Engineer: The target, an AraC family transcriptional regulator from Gammaproteobacteria, has this sequence: MKTLLLLLVAISLLSSPEDASAKKQNKSAAVTRALGEVKQLSNDIQQLKGEVINLNRDLITIEEALLYPSSTRYSFFVSVSRGEFFTLESIKLKLDGKTITAHLYDEDARIALSRGGIHKLFVTNLSEGAHTVTAFFTGLGPNSTPFKRAHEVSFTKQKGQGFLEIGINDNGAIQEAIFELKHW

The starting minibinder is: DNGFFKFSKKEILIFLKLIKKEDPDKKELIKEVILNNNKEIIDRKAHKVFIEFYKEHKDEFDKKLE

Folding the sequences together gives this model.
């Protein structure tokens, strides 16, 4: 970069024209503007190239996992509010009467959820139309008392990918887990 | 086991093109979702911002994906 600028300046000085002050001033401003535009474009290209190279290296592993076209894709997420009255141990999902996944939460996962994380639980292909999802939760309530809850929701899958957040909130007044299902 | 949701390489590249139009603060949160594509538990705030970004650009995203 400096070498190119020095070369341009050196060429101008070697020319030594008699109207150099006005011509030199206009040429210097235009050259500075052009160099600025080229530098910005060059930085943008290098950044895009780096992003493509990094993503290309990951392509092989991601393509092997890609079984879910966006037109039918439906994704399940779990969030937990800062509940003081329950400890989440497991979740099981049934979709249209069939068990599709079960997950056990360890202490590290529970801590991550309590600190504002969201768990990417499961992905599936789901046809347009009416569907029913049932979530089964197990855990420990107050005084380490075991609890089990089930919550069922019916919804209509639209064309295109869908997202369901299963929020587990704690109601301290009644010491119960409250489920919030949010379709995105 | 189907595992958890992940974006394809093609989808990530489309998001990187669309993200250029966003405010710097939103851009950073959306990048957090994209860069943590292989992470099972992600930041809920970043996830919310990403979903809003996706919904805003859904038609353009779907056209580019096809």
């Amino acid at each position: 970069m400096k070498t190119l600028l020095l070369l341009l300046v050196a060429i101008s000085l070697l020319s030594s024209p008699e109207d150099a002050s006005a011509k030199k001033q206009n040429k210097s401003a235009a050259v500075t503007r052009a160099l600025g535009e080229v530098k910005q474009l060059s930085n943008d290209i290098q950044q895009l190239k780096g992003e493509v190279i990094n993503l290309n290296r990951d392509l092989i592993t991601i393509e092997e996992a890609l079984l879910y076209p966006s037109s039918t894709r439906y994704s399940f997420f779990v969030s937990v509010s800062r509940g003081e009255f329950f400890t989440l141990e497991s979740i099981k999902l049934k979709l249209d009467g069939k068990t599709i996944t079960a997950h056990l939460y360890d202490e590290d996962a529970r801590i991550a959820l309590s600190r504002g994380g969201i768990h990417k639980l499961f992905v599936t292909n789901l046809s347009e139309g009416a569907h029913t999802v049932t979530a089964f939760f197990t855990g420990l309530g107050p005084n380490s008392t075991p609890f089990k809850r089930a919550h069922e929701v019916s919804f209509t899958k639209q064309k295109g990918q869908g997202f369901l957040e299963i929020g587990i909130n704690d109601n301290g007044a009644i010491q119960e887990a409250i489920f919030e299902l949010k379709h995105w | 086991d189907n595992g958890f949701f992940k974006f394809s390489k093609k989808e990530i590249l489309i998001f990187l093109k669309l993200i250029k139009k966003e405010d710097p603060d939103k851009k950073e949160l959306i990048k957090e979702v994209i860069l943590n594509n292989n992470k099972e538990i992600i930041d809920r705030k970043a996830h919310k911002v990403f979903i809003e970004f996706y919904k805003e650009h859904k038609d353009e995203f779907d056209k580019k994906l096809e």

Where does it sit?

Analyst: Its short strand and the preceding loop pair, backbone to backbone, with target Ile118 and Lys120. Its third helix lies across target Phe77, Phe163 and Trp184, and its N-terminal region reaches target Arg73. Every structure and binding effect here comes from prediction, not measurement.

Engineer: Rate p.Lys39Asn/p.Glu40Asn: is it predicted to help, hurt or be neutral?

Analyst: It hurts badly, leaving no reliable model of the complex. Both binder loop residues originally make backbone hydrogen bonds to target Lys120, and Glu40 also packs against and hydrogen-bonds to target His119. Shorter, uncharged side chains may unsettle this loop, though either substitution could be responsible.

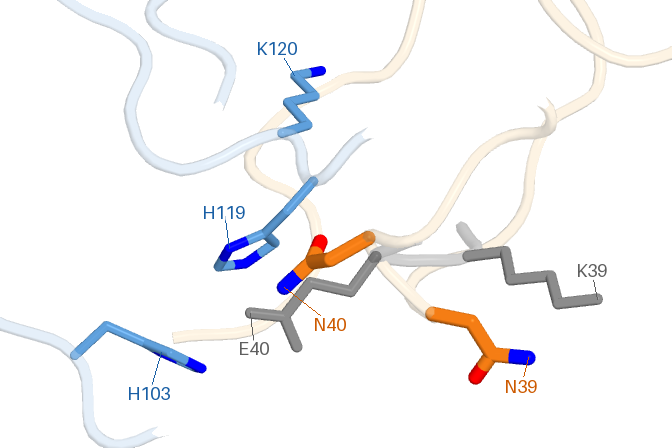
Binder p.Lys39Asn/p.Glu40Asn beside target His103, His119 and Lys120, with old side chains gray, new ones orange and target residues blue. Dashes in these pictures mark polar contacts in a single prediction; a bond that most other predictions lack is treated as absent in the text.

Engineer: Briefly: p.Phe5Trp/p.Leu13Pro and predicted binding?

Analyst: They impair it. Binder loop residue 5 trades target Arg73, Lys120 and Val123 for Phe77, Phe163 and Gln161, keeping Ser75. Binder residue 13 loses target Leu55, and binder Glu40 loses target His119. Proline, lacking an amide hydrogen, may also disturb the first helix, but its effect isn't isolated.

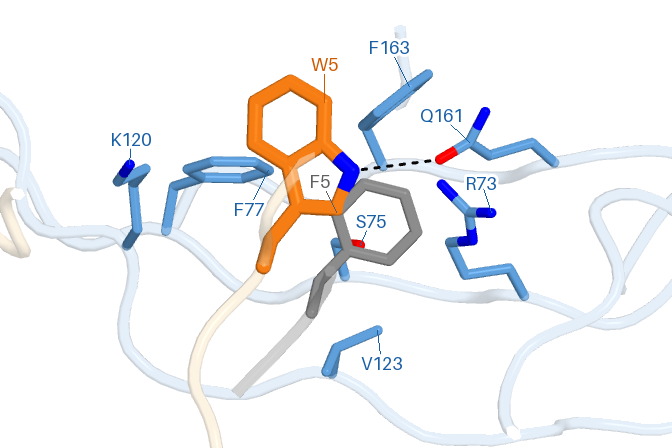
Binder p.Phe5Trp with target Arg73, Ser75, Phe77 and Phe163.

Engineer: Going by the predictions, would I regret ordering p.Glu11Ser?

Analyst: Probably; modelled binding gets far worse, with no dependable placement. Glu11, in the binder's first helix, forms a salt bridge with target Arg73. Serine has neither the charge nor the reach, which suggests that this pairing helps anchor the binder.

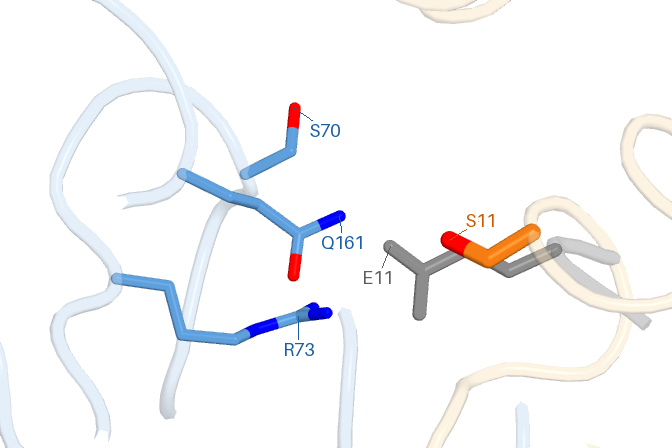
Binder p.Glu11Ser near target Ser70, Arg73 and Gln161.

Engineer: In what direction, if any, would p.Glu11Arg/p.Lys39Phe move predicted binding?

Analyst: Sharply downward, and the binder's position is again uncertain. Arginine replaces the salt-bridge partner of target Arg73 with a like charge, a plausible source of repulsion. Phenylalanine also alters the binder loop that holds target Lys120, so the blame can't be divided.

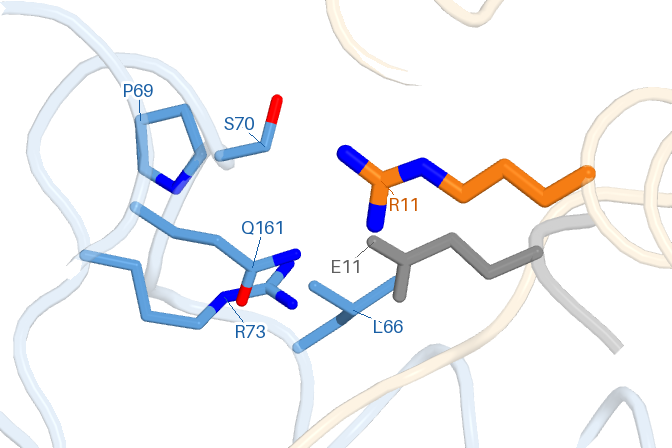
Binder p.Glu11Arg, laid onto the earlier design's pose, near target Ser70 and Arg73.

Engineer: Determine whether computed binding rises after p.Arg44Ile.

Analyst: No, it falls. Arg44, in the binder's third helix, hydrogen-bonds to the backbone of target Val80, Leu113 and Gly117 and packs on Ser79. Isoleucine loses these, keeping only the contacts with target Gly116 and Ile118. The spot seems to suit a long side chain with a polar tip.

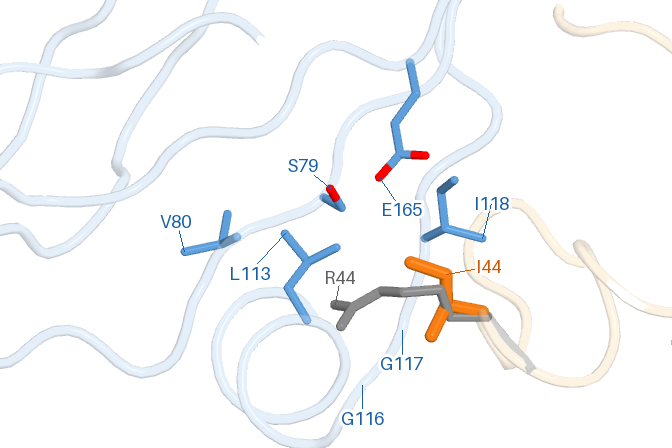
Binder p.Arg44Ile among target Val80, Leu113, Gly116, Gly117 and Ile118.

Engineer: How does p.Gly3Asn/p.His47Phe rate: helpful, harmful or neutral?

Analyst: It helps predicted binding greatly and becomes the working design. In the binder's third helix, Phe47 keeps histidine's packing on target Phe77 and Ile118 and adds Trp184. A nonpolar ring plausibly suits that hydrophobic patch, despite hydrogen bonds lost at binder Phe5 and Tyr54. Binder loop residue 3 goes from grazing the target to no lasting contact, so Phe47 is the likelier contributor, though this is unproven.

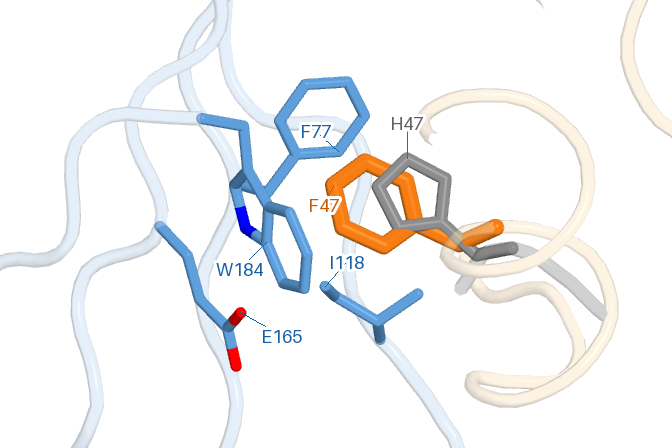
Binder p.His47Phe with target Phe77, Ile118 and Trp184.

Engineer: In brief, what do p.Glu40Asp/p.Arg44Met do to modelled binding?

Analyst: They impair it severely. Binder Asp40 keeps its backbone pairing with target Lys120, but binder Lys39 and Ile42 lose their contacts with that residue. Met44 gives up target Ser79 and the hydrogen bond to Val80. Methionine has length without a polar tip, although the shorter acid may matter too.

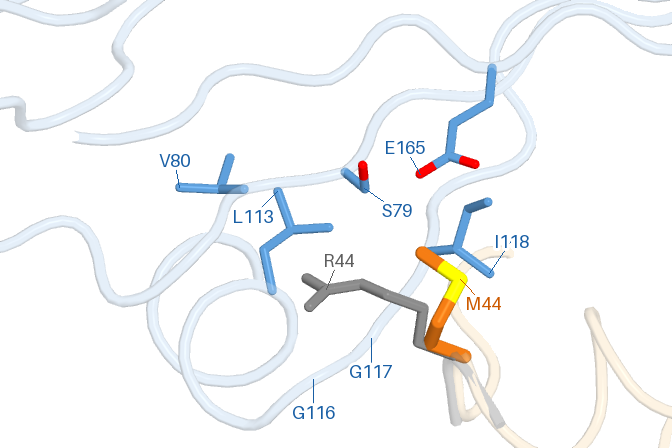
Binder p.Arg44Met near target Ser79, Val80, Gly116 and Ile118.

Engineer: Is p.Ile51Met something I'd regret ordering?

Analyst: No, it improves predicted binding and joins the working design. Residue 51, in the binder's third helix, already packs on target Phe163 and Trp184, and methionine reaches Phe77 as well. Its flexible, unbranched chain probably fits better among these rings. Binder Tyr54 regains its hydrogen bond to target Gln161, while binder Ile42, Arg44 and Lys48 each shed a contact.

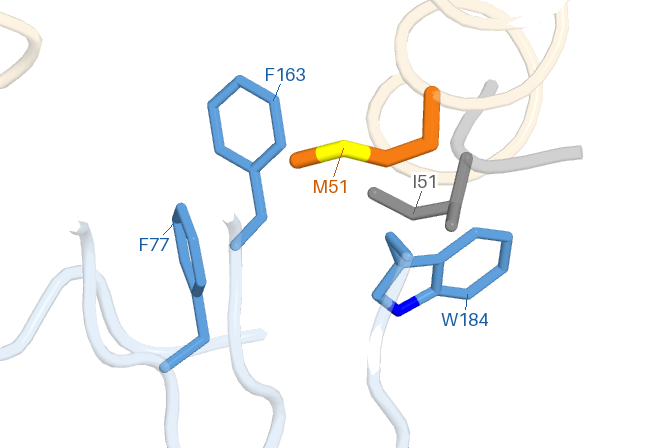
Binder p.Ile51Met among target Phe77, Phe163 and Trp184.

Engineer: Which way, if any, would p.Leu35His move computed binding?

Analyst: Steeply downward. Leu35, in the binder's second helix, only brushes target Leu55 and Asp58, and histidine only brushes Arg57. Binder Phe4, Lys6 and Ile41 each lose an interaction elsewhere, but the local contacts don't explain so large a drop.

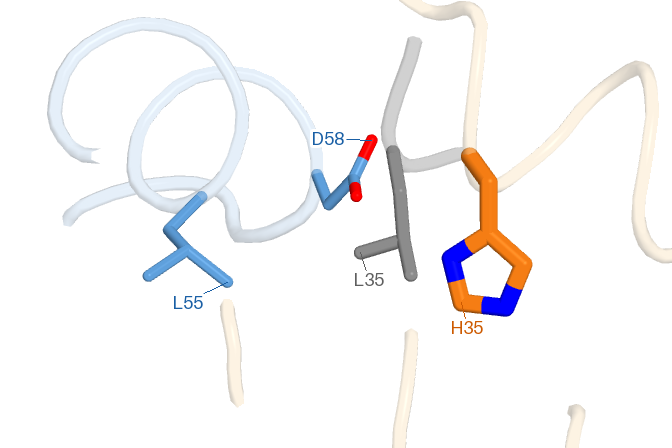
Binder p.Leu35His near target Leu55 and Asp58.

Engineer: Does predicted binding rise after p.Lys6Arg?

Analyst: No, it stays about flat, so Lys6 remains. This binder loop residue exchanges packing on target Ala65, Tyr68 and Val123, plus a backbone hydrogen bond to Arg73, for a salt bridge with Glu64. The binder shifts, its Asn3 gaining hydrogen bonds as its Phe4 loses packing. The gains and losses appear to cancel.

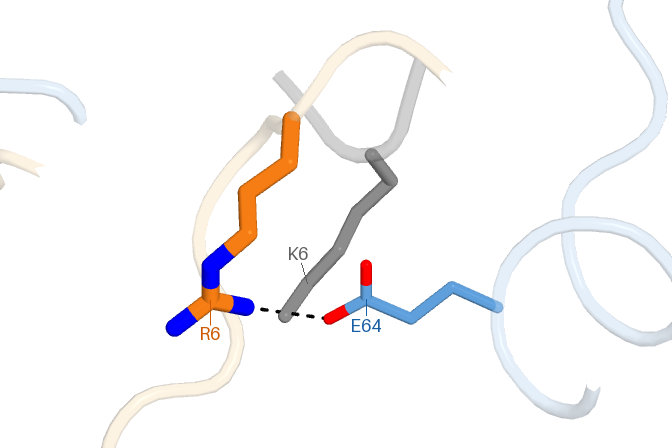
Binder p.Lys6Arg with target Glu64, the old binder laid onto the new pose.

Engineer: Rate p.Phe5Glu/p.Phe7Leu/p.Glu11Asp/p.Lys39Arg for predicted binding.

Analyst: It hurts heavily, and the binder moves. Its residue 5 loses target Arg73, Phe77 and Phe163, residue 11 the Arg73 salt bridge, and residue 39 the Lys120 hydrogen bond. Residue 7 stays marginal. An acid is a poor match for aromatic rings, and aspartate may be too short for the bridge, but neither is tested alone.

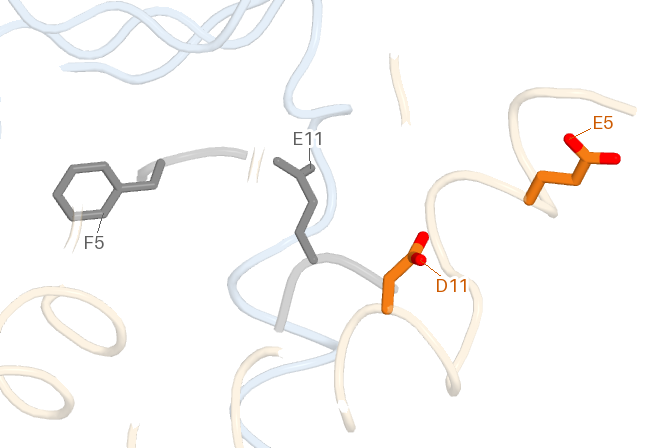
Binder p.Phe5Glu/p.Glu11Asp, the old binder laid onto the new pose, with no target residue close enough to draw.

Engineer: Briefly: p.Asp1Asn/p.Leu35Asp/p.Arg44Gly/p.Phe47Ser and modelled binding?

Analyst: They impair it greatly, and the pose changes. Binder residue 44 loses packing on target Ile118 and the salt bridge it makes with Glu165 in the working design. Ser47 merely grazes target Ile118, abandoning Phe77 and Trp184. Binder residues 1 and 35 have little contact before or after. Stripping two large interface side chains is a plausible cause, though position 35 is sensitive too.

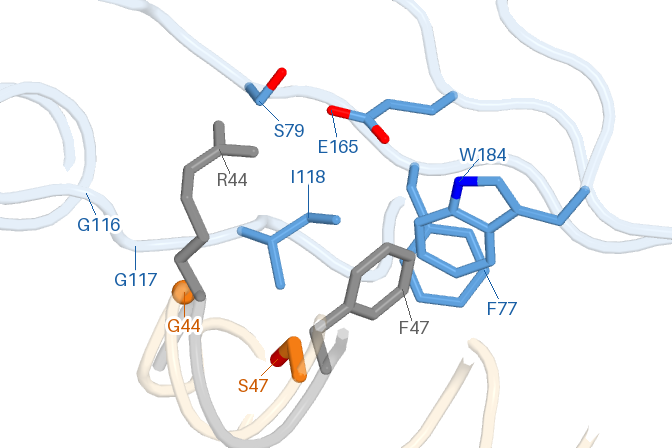
Binder p.Arg44Gly/p.Phe47Ser with target Phe77, Ile118, Glu165 and Trp184.

Engineer: Would I regret ordering p.Ser8Phe/p.Glu40Asn/p.Arg44Leu/p.Met51Leu?

Analyst: Probably; predicted binding is far worse, and no trustworthy pose emerges. Binder Ser8 is peripheral, but Glu40 pairs with target Lys120, Arg44 bridges to target Glu165, and Met51 sits among the target's rings. Leucine at 44 cannot form that bridge, yet this mutant changes too much to single out a cause.

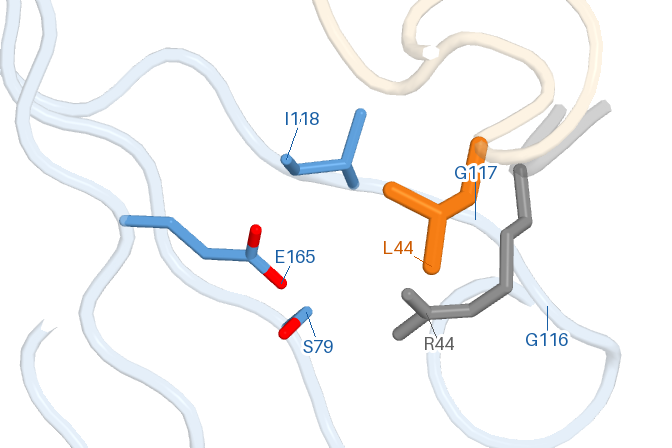
Binder p.Arg44Leu near target Gly116, Ile118 and Glu165.

Engineer: In what direction would p.Lys31Leu/p.Lys58Arg move predicted binding, if at all?

Analyst: Far downward. The binder's second helix loses the salt bridge from Lys31 to target Glu51. In its third helix, previously unengaged residue 58 gains a hydrogen bond to the backbone of target Gln161. The binder repositions, and its Phe4 leaves target Phe77, Leu121 and Phe122. The new bond apparently cannot offset these losses.

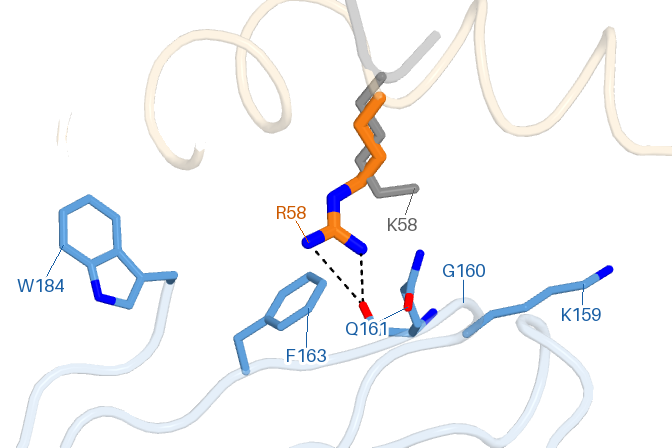
Binder p.Lys58Arg near target Lys159, Gly160 and Gln161.

Engineer: Determine whether modelled binding rises after p.Phe4Pro/p.Lys6Arg/p.Asn37Pro/p.Ile41Tyr.

Analyst: Yes, it rises, and all four enter the working design. Binder Pro4 keeps target Phe77, Lys120 and Phe122, swapping Leu121 and Val123 for Ser75. Arg6 bridges to target Glu64, and Pro37 turns a glancing contact with target Lys120 into a backbone hydrogen bond. On the binder strand, Tyr41 reaches target Leu113 in place of Ile118. Binder Asn2 also engages target Tyr68, Phe122 and Val123. The prolines may steady their loops, but the credit belongs to the set, and Arg6 alone is neutral.

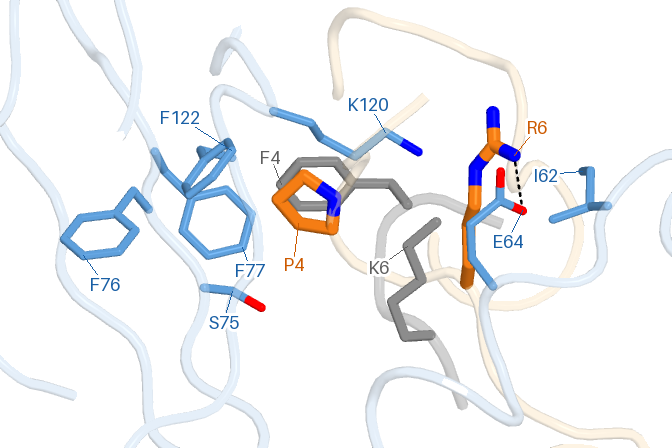
Binder p.Phe4Pro/p.Lys6Arg with target Glu64, Ser75, Phe77, Lys120 and Phe122.

Engineer: Rate p.Arg44Lys: helps, hurts or neutral?

Analyst: Roughly neutral in the prediction, so Arg44 stays. By now this binder residue just packs on target Gly116 and Ile118 and pairs with the Gly116 backbone, and lysine does the same. A long, positive side chain seems sufficient here.

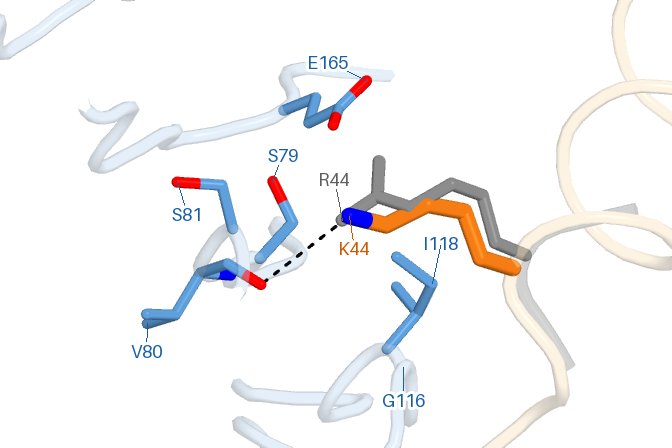
Binder p.Arg44Lys near target Gly116, Ile118 and Glu165.

Engineer: Briefly: p.Asn3Glu and computed binding?

Analyst: Essentially no effect, so Asn3 stays. Binder residue 3 leaves target Lys120 to pack on Leu67 and hydrogen-bond to its backbone. As the pose shifts, binder Phe5, Arg6 and Lys9 gain contacts while Asn2 and Pro4 lose some. This loop seems to have several comparable arrangements.

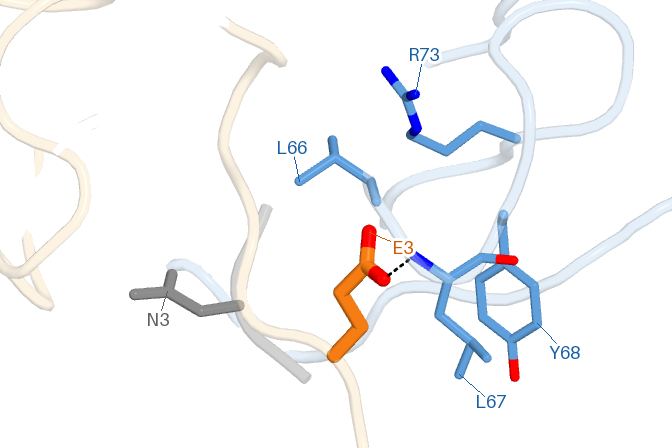
Binder p.Asn3Glu near target Leu66, Leu67 and Tyr68, the old binder laid onto the new pose.

Engineer: Which design comes out best overall?

Analyst: The one carrying p.Gly3Asn/p.Phe4Pro/p.Lys6Arg/p.Asn37Pro/p.Ile41Tyr/p.His47Phe/p.Ile51Met. It is predicted to bind far better than the start, with a confidently modelled interface. Its sequence is: DNNPFRFSKKEILIFLKLIKKEDPDKKELIKEVILNPNKEYIDRKAFKVFMEFYKEHKDEFDKKLE

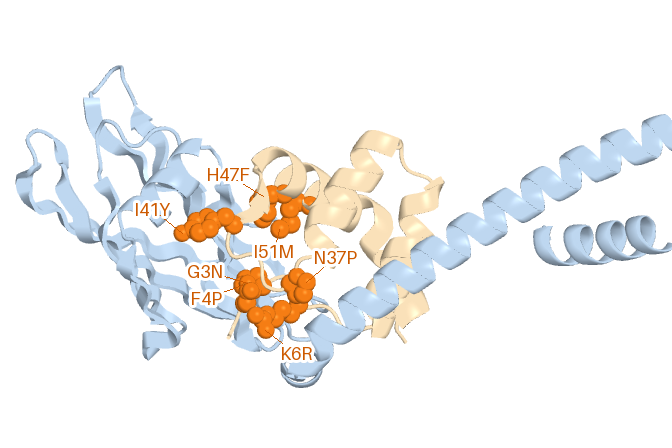
The whole final complex, with the target pale blue, the binder pale orange and side chains that differ from the start as orange spheres.

Engineer: So what does this target want from a binder?

Analyst: The predictions favor nonpolar side chains against target Phe77, Ile118, Phe163 and Trp184: phenylalanine at binder positions 5 and 47, and flexible methionine at 51. They favor preserving the backbone hydrogen bonds from binder residues 36 to 42 to target Ile118 and Lys120, with Glu40 beside target His119 and Tyr41 against target Ala109, Ala112 and Leu113. Binder position 11 prefers glutamate facing target Arg73, and position 44 prefers arginine or lysine. The N-terminal loop tolerates some change, at least at positions 3 and 6.

They argue against removing or reversing the charge at binder position 11 and against a nonpolar side chain at 44. Every mutant altering binder Lys39 or Glu40 fares much worse, though always with other substitutions present. Binder Leu35 is also best left alone, since a residue with little target contact can still matter greatly to predicted binding.